# A nanobody against a cyanobacterial SnoaL-like protein

The target was a SnoaL-like domain-containing protein from Cyanobacteriota. Its binding site was assembled from loops, strands and a stretch of helix.

Target sequence: MLSSQSSKSVDDLGDFTIEGISEATILQYFQSLNAGDFDATAALFAEDGVMHPPFESEIVGRDAIATYLKQEAQDIKAYPRQGIAETLENGEIQFQVTGKAQTSWCGVNVLWQFILNQQKQILYIKIKLLASPQELLNLRR

Starting nanobody: QLQLVESGGGLVQAGGSMRLSCAASRNVKIYVMGWHRQAPGKQRELVAKISGGITDYADSVKGRFTISRDNTKNTVYLQMNSLKVEDTAVYYCAALAASGFKTYWGQGTQVTVSS

This is the structural model for those sequences.
Amino acid sequence: MLSSQSSKSVDDLGDFTIEGISEATILQYFQSLNAGDFDATAALFAEDGVMHPPFESEIVGRDAIATYLKQEAQDIKAYPRQGIAETLENGEIQFQVTGKAQTSWCGVNVLWQFILNQQKQILYIKIKLLASPQELLNLRR
Amino acid sequence: QLQLVESGGGLVQAGGSMRLSCAASRNVKIYVMGWHRQAPGKQRELVAKISGGITDYADSVKGRFTISRDNTKNTVYLQMNSLKVEDTAVYYCAALAASGFKTYWGQGTQVTVSS
Repeated sequence: MLSSQSSKSVDDLGDFTIEGISEATILQYFQSLNAGDFDATAALFAEDGVMHPPFESEIVGRDAIATYLKQEAQDIKAYPRQGIAETLENGEIQFQVTGKAQTSWCGVNVLWQFILNQQKQILYIKIKLLASPQELLNLRR
Repeated sequence: QLQLVESGGGLVQAGGSMRLSCAASRNVKIYVMGWHRQAPGKQRELVAKISGGITDYADSVKGRFTISRDNTKNTVYLQMNSLKVEDTAVYYCAALAASGFKTYWGQGTQVTVSS
């Protein structure tokens, strides 16, 4: 989140927060993604972890995920705002995080659905676009 | 790798019309398509974009330019009417692919409006 101050911008130094989410793995996912450090992003996954991007087949494994992100995620900044967590009966933790993803000329509301194992590695992330067409056309200026 | 193929630029007299076209090189799902332009010494600016039939235009071109899209071909068009000398710029096609949420850019096509 974002800075030495109470500003809630991802662009601020070091003070990155998501309301309702304290799990470091989730925060580090967004921080490394936004920094363009896709090897670090992929390292947060379990070895056989799965990424399910919008409108695509699942991508399995750290190496495949890193390759995918390097090819496809260069122009994206994620702005998660809030989320909830639920510990499942088997010890896995499910997170539902909402916010925006932004490119240079478009933005969209996004739901990120994470499942972490007991070692706090990402087993599964599903990324769903929630935007109406109208919201996509209202670029942040 | 997705490539955007632009056509239709060139020289036109003020008051004239021109149509730009841009097609995606592969049949992938594209979320938003649009046109940007960059005049000499200026930063690239959005001209028009279209998603799901909803359009948005820069104020400077409203009423004169029309963006449209043929989703069956992943092709976007920019009809430019009542052209002015200040419309002179390199025009770039842009597409936001739904998969991966990534923006692709064309190489640009020069539009020159002479008085």

The target's loops supplied Pro54, Phe55, Glu56, Asp75, Ile76, Thr103, Trp105 and Cys106. Its strands added Ala101, Val108 and Leu129, while Tyr68 and Glu72 were helical. Numbering runs sequentially along each chain, without an antibody scheme.

All structures and binding changes were computed by a predictive model, and none was measured. Each mutant was made from the parent, the best design up to that point, and compared with it.

## V32T

Binder Val32, in CDR1, rested against target Trp105, Cys106 and Leu136. Changing it to threonine was predicted to weaken binding.

The mutant could not be placed reliably on the target. Threonine has nearly the shape of valine, so the likely cost was a hydroxyl group in nonpolar surroundings. The starting design remained the parent.

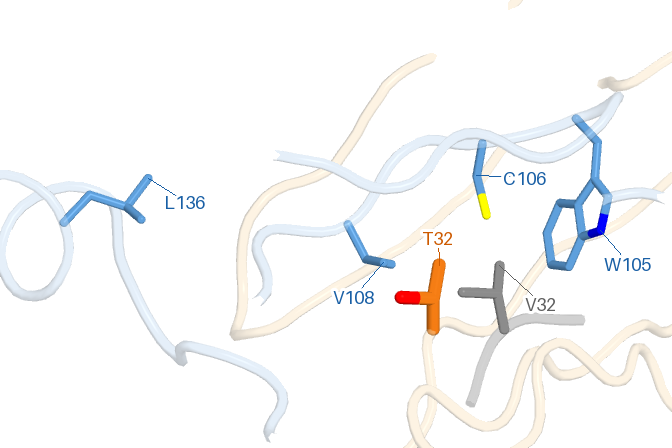
V32T beside target Trp105, Cys106 and Leu136, with the old side chain gray, the new one orange and target residues blue. Dashes in these pictures mark polar contacts in a single prediction; only those that persist from model to model count as bonds in the text.

## K102H + T103V

In CDR3, binder Lys102 lay against target Glu72, while binder Thr103 both touched and hydrogen-bonded to target Trp105. With histidine and valine in their places, the modelled interface deteriorated.

The new contacts were uncertain. Valine lacks the hydroxyl for that hydrogen bond, and a mostly neutral histidine complements glutamate less well than lysine, so either edit could have been responsible.

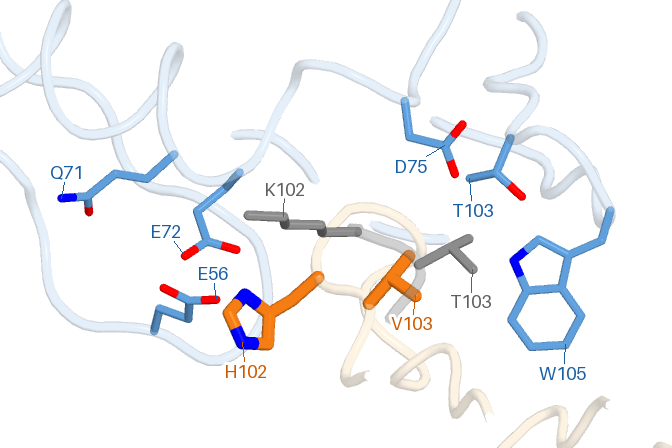
K102H + T103V near target Glu72, Asp75 and Trp105.

## A98D + F101V

Binder Ala98 met target Phe55, and Phe101, also in CDR3, covered target Ile76, Ala101, Thr103 and Val108. The mutant carrying aspartate and valine came out behind in the prediction.

No dependable binding geometry emerged. Aspartate may have put charge against an aromatic ring, or valine may have been too short to reach the hydrophobic patch.

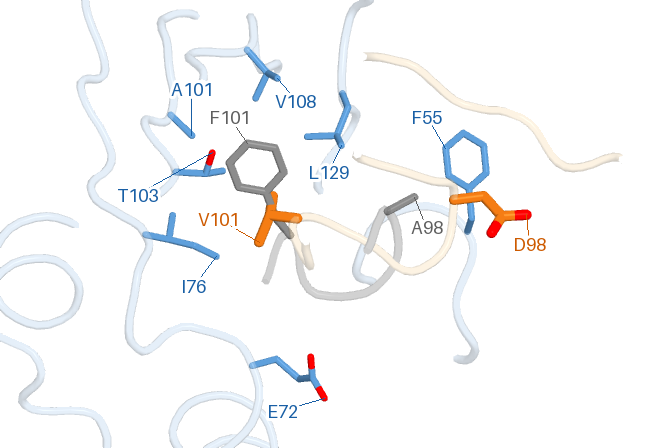
A98D + F101V with target Phe55, Ile76, Ala101 and Val108.

## L96S + T103D

Serine replaced CDR3 Leu96, which contacted target Cys106, and aspartate replaced binder Thr103, the partner of target Trp105. Predicted affinity fell.

The arrangement of the complex was left in doubt. Both edits removed nonpolar surface beside the same target loop, and the added charge may have been costly to bury.

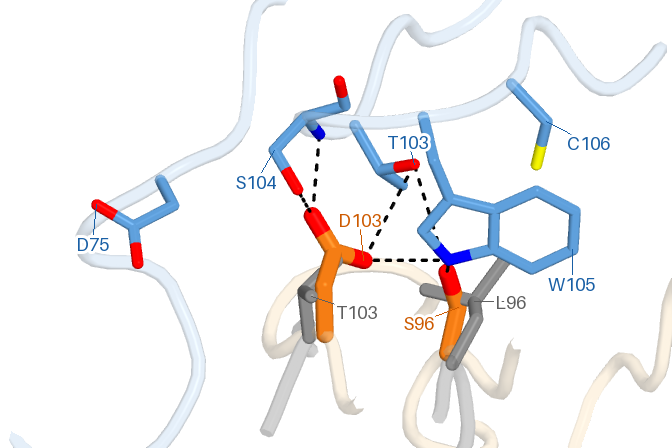
L96S + T103D facing target Trp105 and Cys106.

## Y31I + S51L

CDR1 Tyr31 leaned on target Leu129 and Leu136, whereas CDR2 Ser51 only grazed target Pro133, Leu136 and Leu137. Substituting isoleucine and leucine gave a poorer predicted binder.

Without a trustworthy pose, the cause stayed open. Isoleucine branches close to the backbone and may have fitted awkwardly, or leucine may have crowded a space suited to serine.

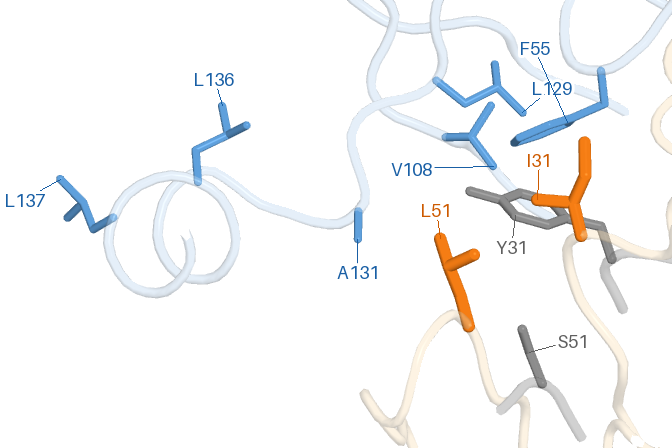
Y31I + S51L among target Val108, Leu129, Leu136 and Leu137.

## S51L + T55L

Leucines replaced CDR2 Ser51 and Thr55, both of which brushed target Leu137. This pair was predicted to weaken binding.

Neither leucine could be located with confidence. S51L had now appeared in two unfavorable mutants, which cast suspicion on bulk at that position, although it was never tested alone.

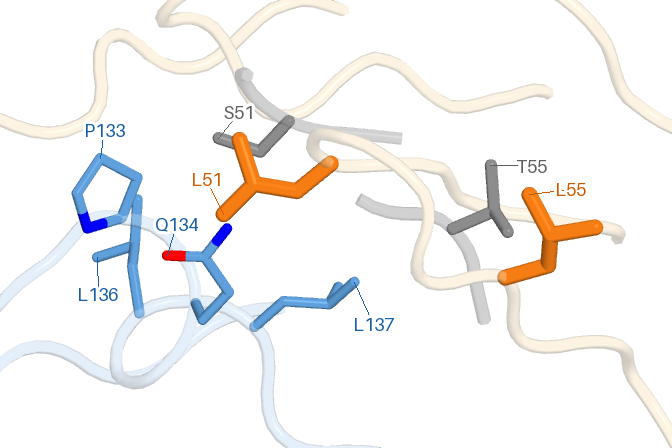
S51L + T55L alongside target Pro133, Leu136 and Leu137.

## T55D + L96H

Binder Thr55, at the fringe of target Leu137, became aspartate, and binder Leu96, against target Cys106, became histidine. The modelled interface deteriorated.

The prediction offered no firm contacts. As with L96S, a polar group had replaced a hydrophobic contact, a plausible cause that could not be separated from the accompanying edit.

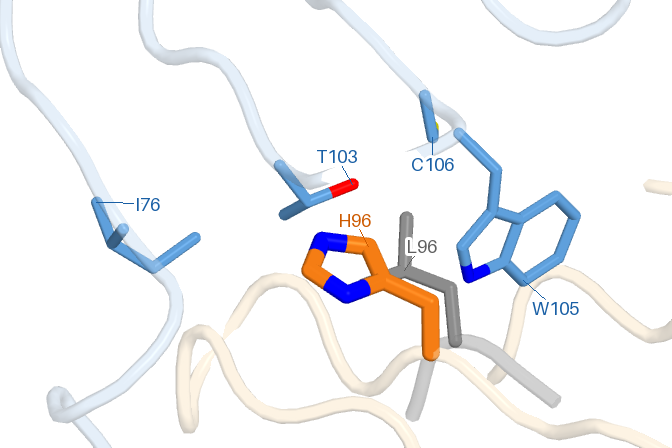
L96H near target Ile76, Trp105 and Cys106.

## K49Q + Y104W

CDR2 Lys49 lay along target Trp105 and Leu137 and hydrogen-bonded to the target backbone at Trp105, Leu136 and Leu137. CDR3 Tyr104 scarcely reached target Glu72. With glutamine and tryptophan substituted, predicted affinity fell.

The mutant's placement was unreliable. Glutamine, shorter and uncharged, probably could not engage backbone carbonyls as lysine's ammonium group did, though the larger ring at 104 may also have interfered.

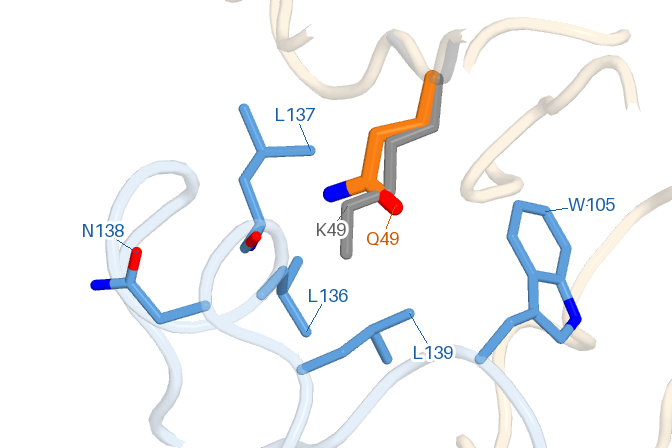
K49Q, laid onto the parent's pose, with target Trp105, Leu136 and Leu137.

## D56M + G100L + T103Y

Binder Asp56 touched target Leu137, the backbone of binder Gly100 hydrogen-bonded to target Glu56, and binder Thr103 engaged target Trp105. Methionine, leucine and tyrosine at these positions made a poorer predicted binder.

No convincing complex was obtained. Both CDR3 edits put large side chains where small residues had approached the target closely, so crowding was a reasonable explanation.

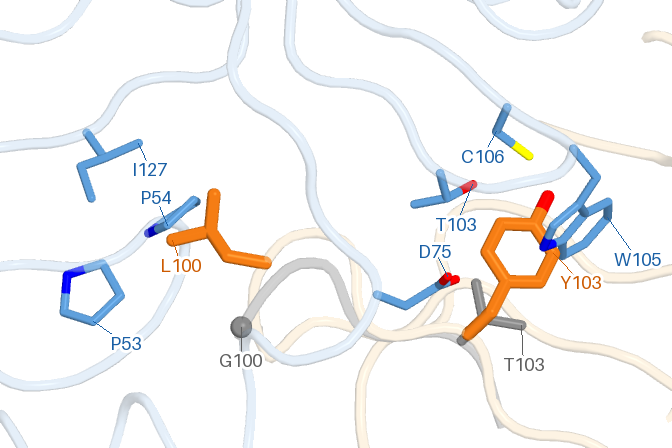
G100L + T103Y, superimposed on the parent's pose, near target Pro54, Asp75 and Trp105.

## Y31S + G100R

Serine replaced binder Tyr31, the neighbor of target Leu129 and Leu136, and arginine replaced binder Gly100, beside target Glu56. The mutant came out behind in the prediction.

Whether arginine reached the glutamate could not be determined. The loop may have needed glycine's small size and backbone freedom, or serine may have surrendered too much hydrophobic contact.

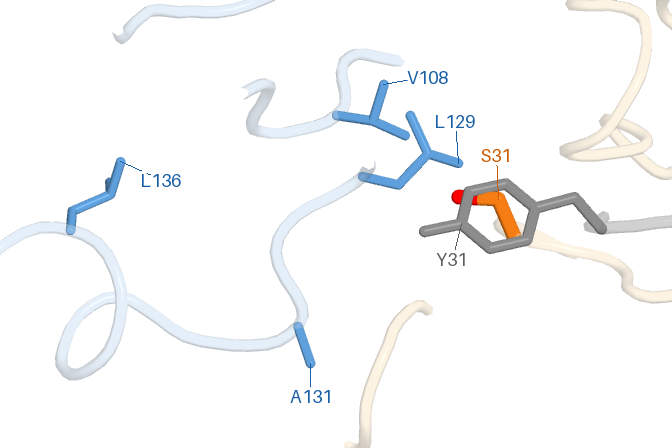
Y31S opposite target Val108, Leu129 and Leu136.

## L96Y + G100H + K102W

Aromatic side chains replaced CDR3 Leu96, Gly100 and Lys102, which had contacted target Cys106, Glu56 and Glu72, respectively. Together they were predicted to weaken binding.

Their contacts remained unresolved. The rings may have overfilled the space around CDR3, and a positive charge near an acidic residue was also lost. The parent was still the starting design.

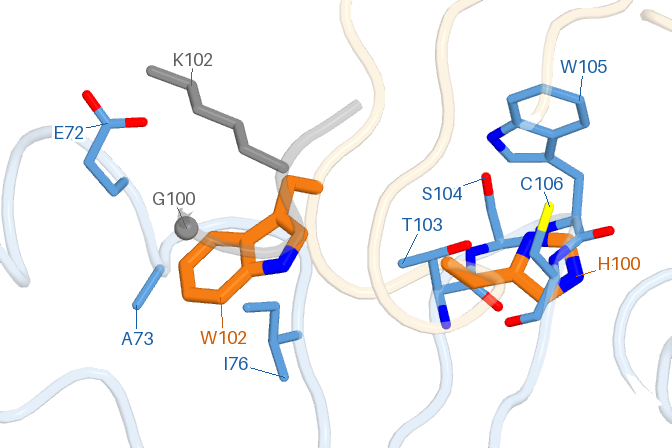
G100H + K102W, overlaid on the parent's pose, with target Glu72, Ile76 and Trp105.

## V28S + V32A + G52D

Binder Val32, against target Trp105, Cys106 and Leu136, was shortened to alanine. CDR1 Val28 and CDR2 Gly52, neither in consistent contact with the target, became serine and aspartate. The modelled interface improved, and this mutant became the parent.

Ala32 only skimmed target Trp105 and Cys106, and binder Ser28 and Asp52 found no lasting partners. Binder Phe101 gained contact with target Pro54, while packing was lost between binder Tyr31 and target Leu136, and between binder Lys49 and Ile54 and target Leu137. A smaller residue at 32 that stayed nonpolar, unlike threonine, may have let the nanobody settle differently, but no single edit could be credited.

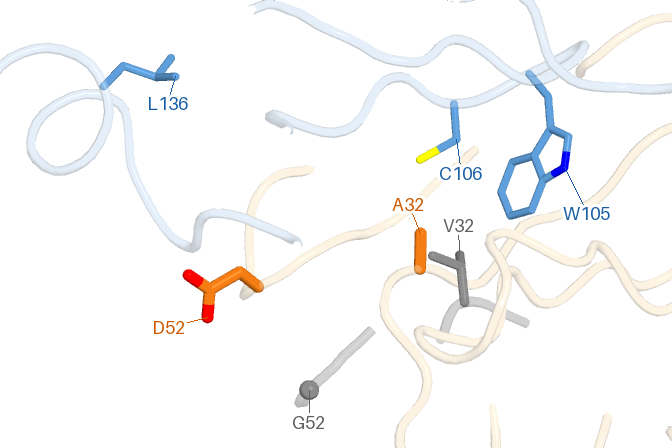
V32A + G52D with target Trp105, Cys106 and Leu136.

## A94W

Binder Ala94, at the base of CDR3, sat against target Trp105. When it became tryptophan, predicted affinity fell sharply, and the edit was dropped.

There was no credible pose to inspect. Alanine's methyl group probably lined the recess that received the target's indole ring, and a second indole would have competed for that space.

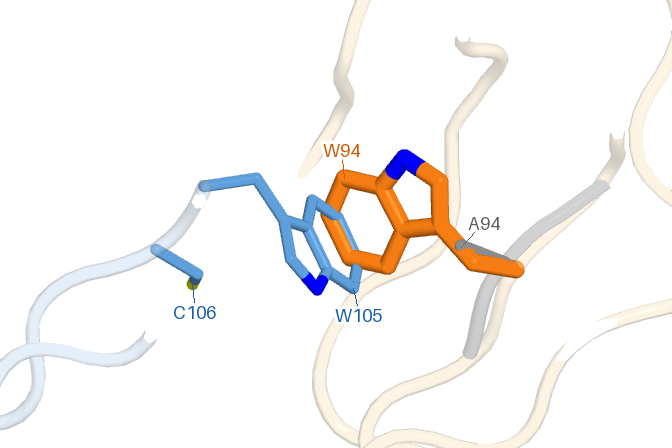
A94W, placed on the parent's pose, beside target Trp105 and Cys106.

## F101L

In the parent, binder Phe101 spanned target Pro54, Ile76, Val108, Ile127 and Leu129. The leucine mutant was a better predicted binder and was carried forward.

Leu101 packed only against target Val108 and Leu129, and binder Gly100 lost its hydrogen bond to target Glu56, so the contacts did not explain the gain. Leucine may have fitted more easily than a rigid ring while retaining reach that valine lacked.

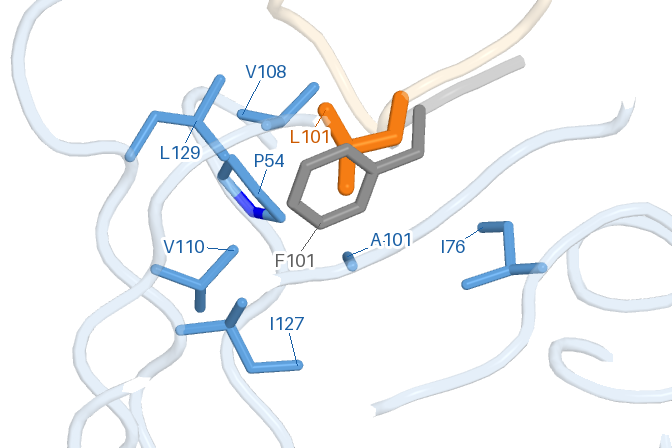
F101L amid target Pro54, Ile76, Val108, Ile127 and Leu129.

## T103Y

Binder Thr103 still touched and hydrogen-bonded to target Trp105. Tyrosine, this time introduced alone, came out far behind in the prediction, leaving the parent unchanged.

Although its contacts could not be assigned, the loss belonged to this one edit. Tyrosine carries its hydroxyl much farther from the backbone, so it probably forfeited the hydrogen bond while crowding the indole.

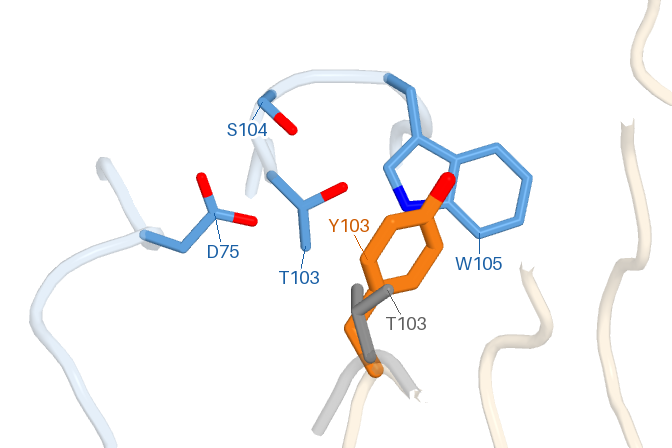
T103Y, laid onto the parent's pose, near target Asp75, Ser104 and Trp105.

## S28V + Y31L

Binder Ser28, which had no regular target contact, returned to valine. Leucine replaced binder Tyr31, which by now rested on target Val108 and hydrogen-bonded to the backbone of target Leu130. Predicted affinity rose, and both edits were kept.

Val28 made no persistent contact, and Leu31 touched target Val108 and Leu129 only lightly, leaving the improvement without a clear structural cause. Leucine may have suited this surface better than tyrosine, isoleucine or serine, or valine may have influenced the shape of CDR1.

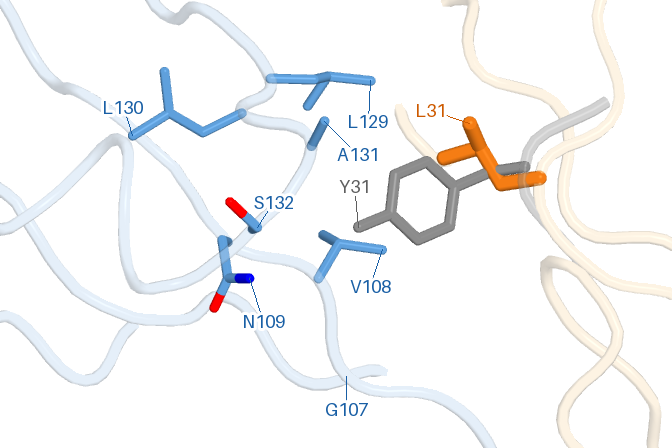
Y31L next to target Val108, Leu129 and Leu130.

## Y31L + V32A + G52D + F101L

The best design of the series differed from the start by these four edits. It was a far better predicted binder, and its interface was modelled with moderate confidence.

Final nanobody: QLQLVESGGGLVQAGGSMRLSCAASRNVKILAMGWHRQAPGKQRELVAKISDGITDYADSVKGRFTISRDNTKNTVYLQMNSLKVEDTAVYYCAALAASGLKTYWGQGTQVTVSS

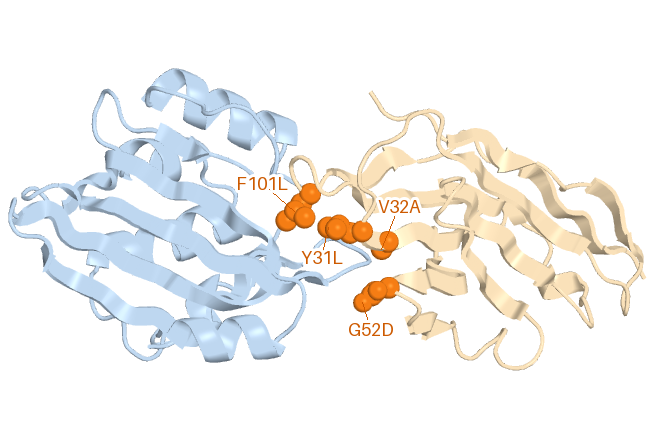
The whole final complex, with the target pale blue, the binder pale orange and the side chains that differ from the start as orange spheres.

## What the target wanted

The predictions favored a close-fitting recess for target Trp105, lined by binder Ala32, framework His36, Lys49, Ala94, Leu96 and Thr103. The clearest evidence supported a small side chain at 94 and a compact hydrogen-bonding one at 103. Less directly, the series favored a small nonpolar residue at 32, leucine at 96 against target Cys106, and lysine at 49 to bond with the target backbone.

Along the rest of CDR3, leucine was preferred to phenylalanine at 101, facing target Val108 and Leu129. In the best model, binder Ala98 met target Phe55, binder Ser99 hydrogen-bonded to target Glu56, binder Gly100 shared a backbone hydrogen bond with target Pro54, and binder Lys102 formed a salt bridge with target Glu72. Binder Leu31 and Asp52 belonged to favorable combinations, but their separate value was unknown.

The predictions most strongly disfavored large aromatic residues at binder positions 94 and 103, and they also disfavored polar threonine at 32. Bulk at 51 or 100, polar groups at 96 and replacement of either interface lysine appeared only in poorer predicted binders, although always alongside other edits.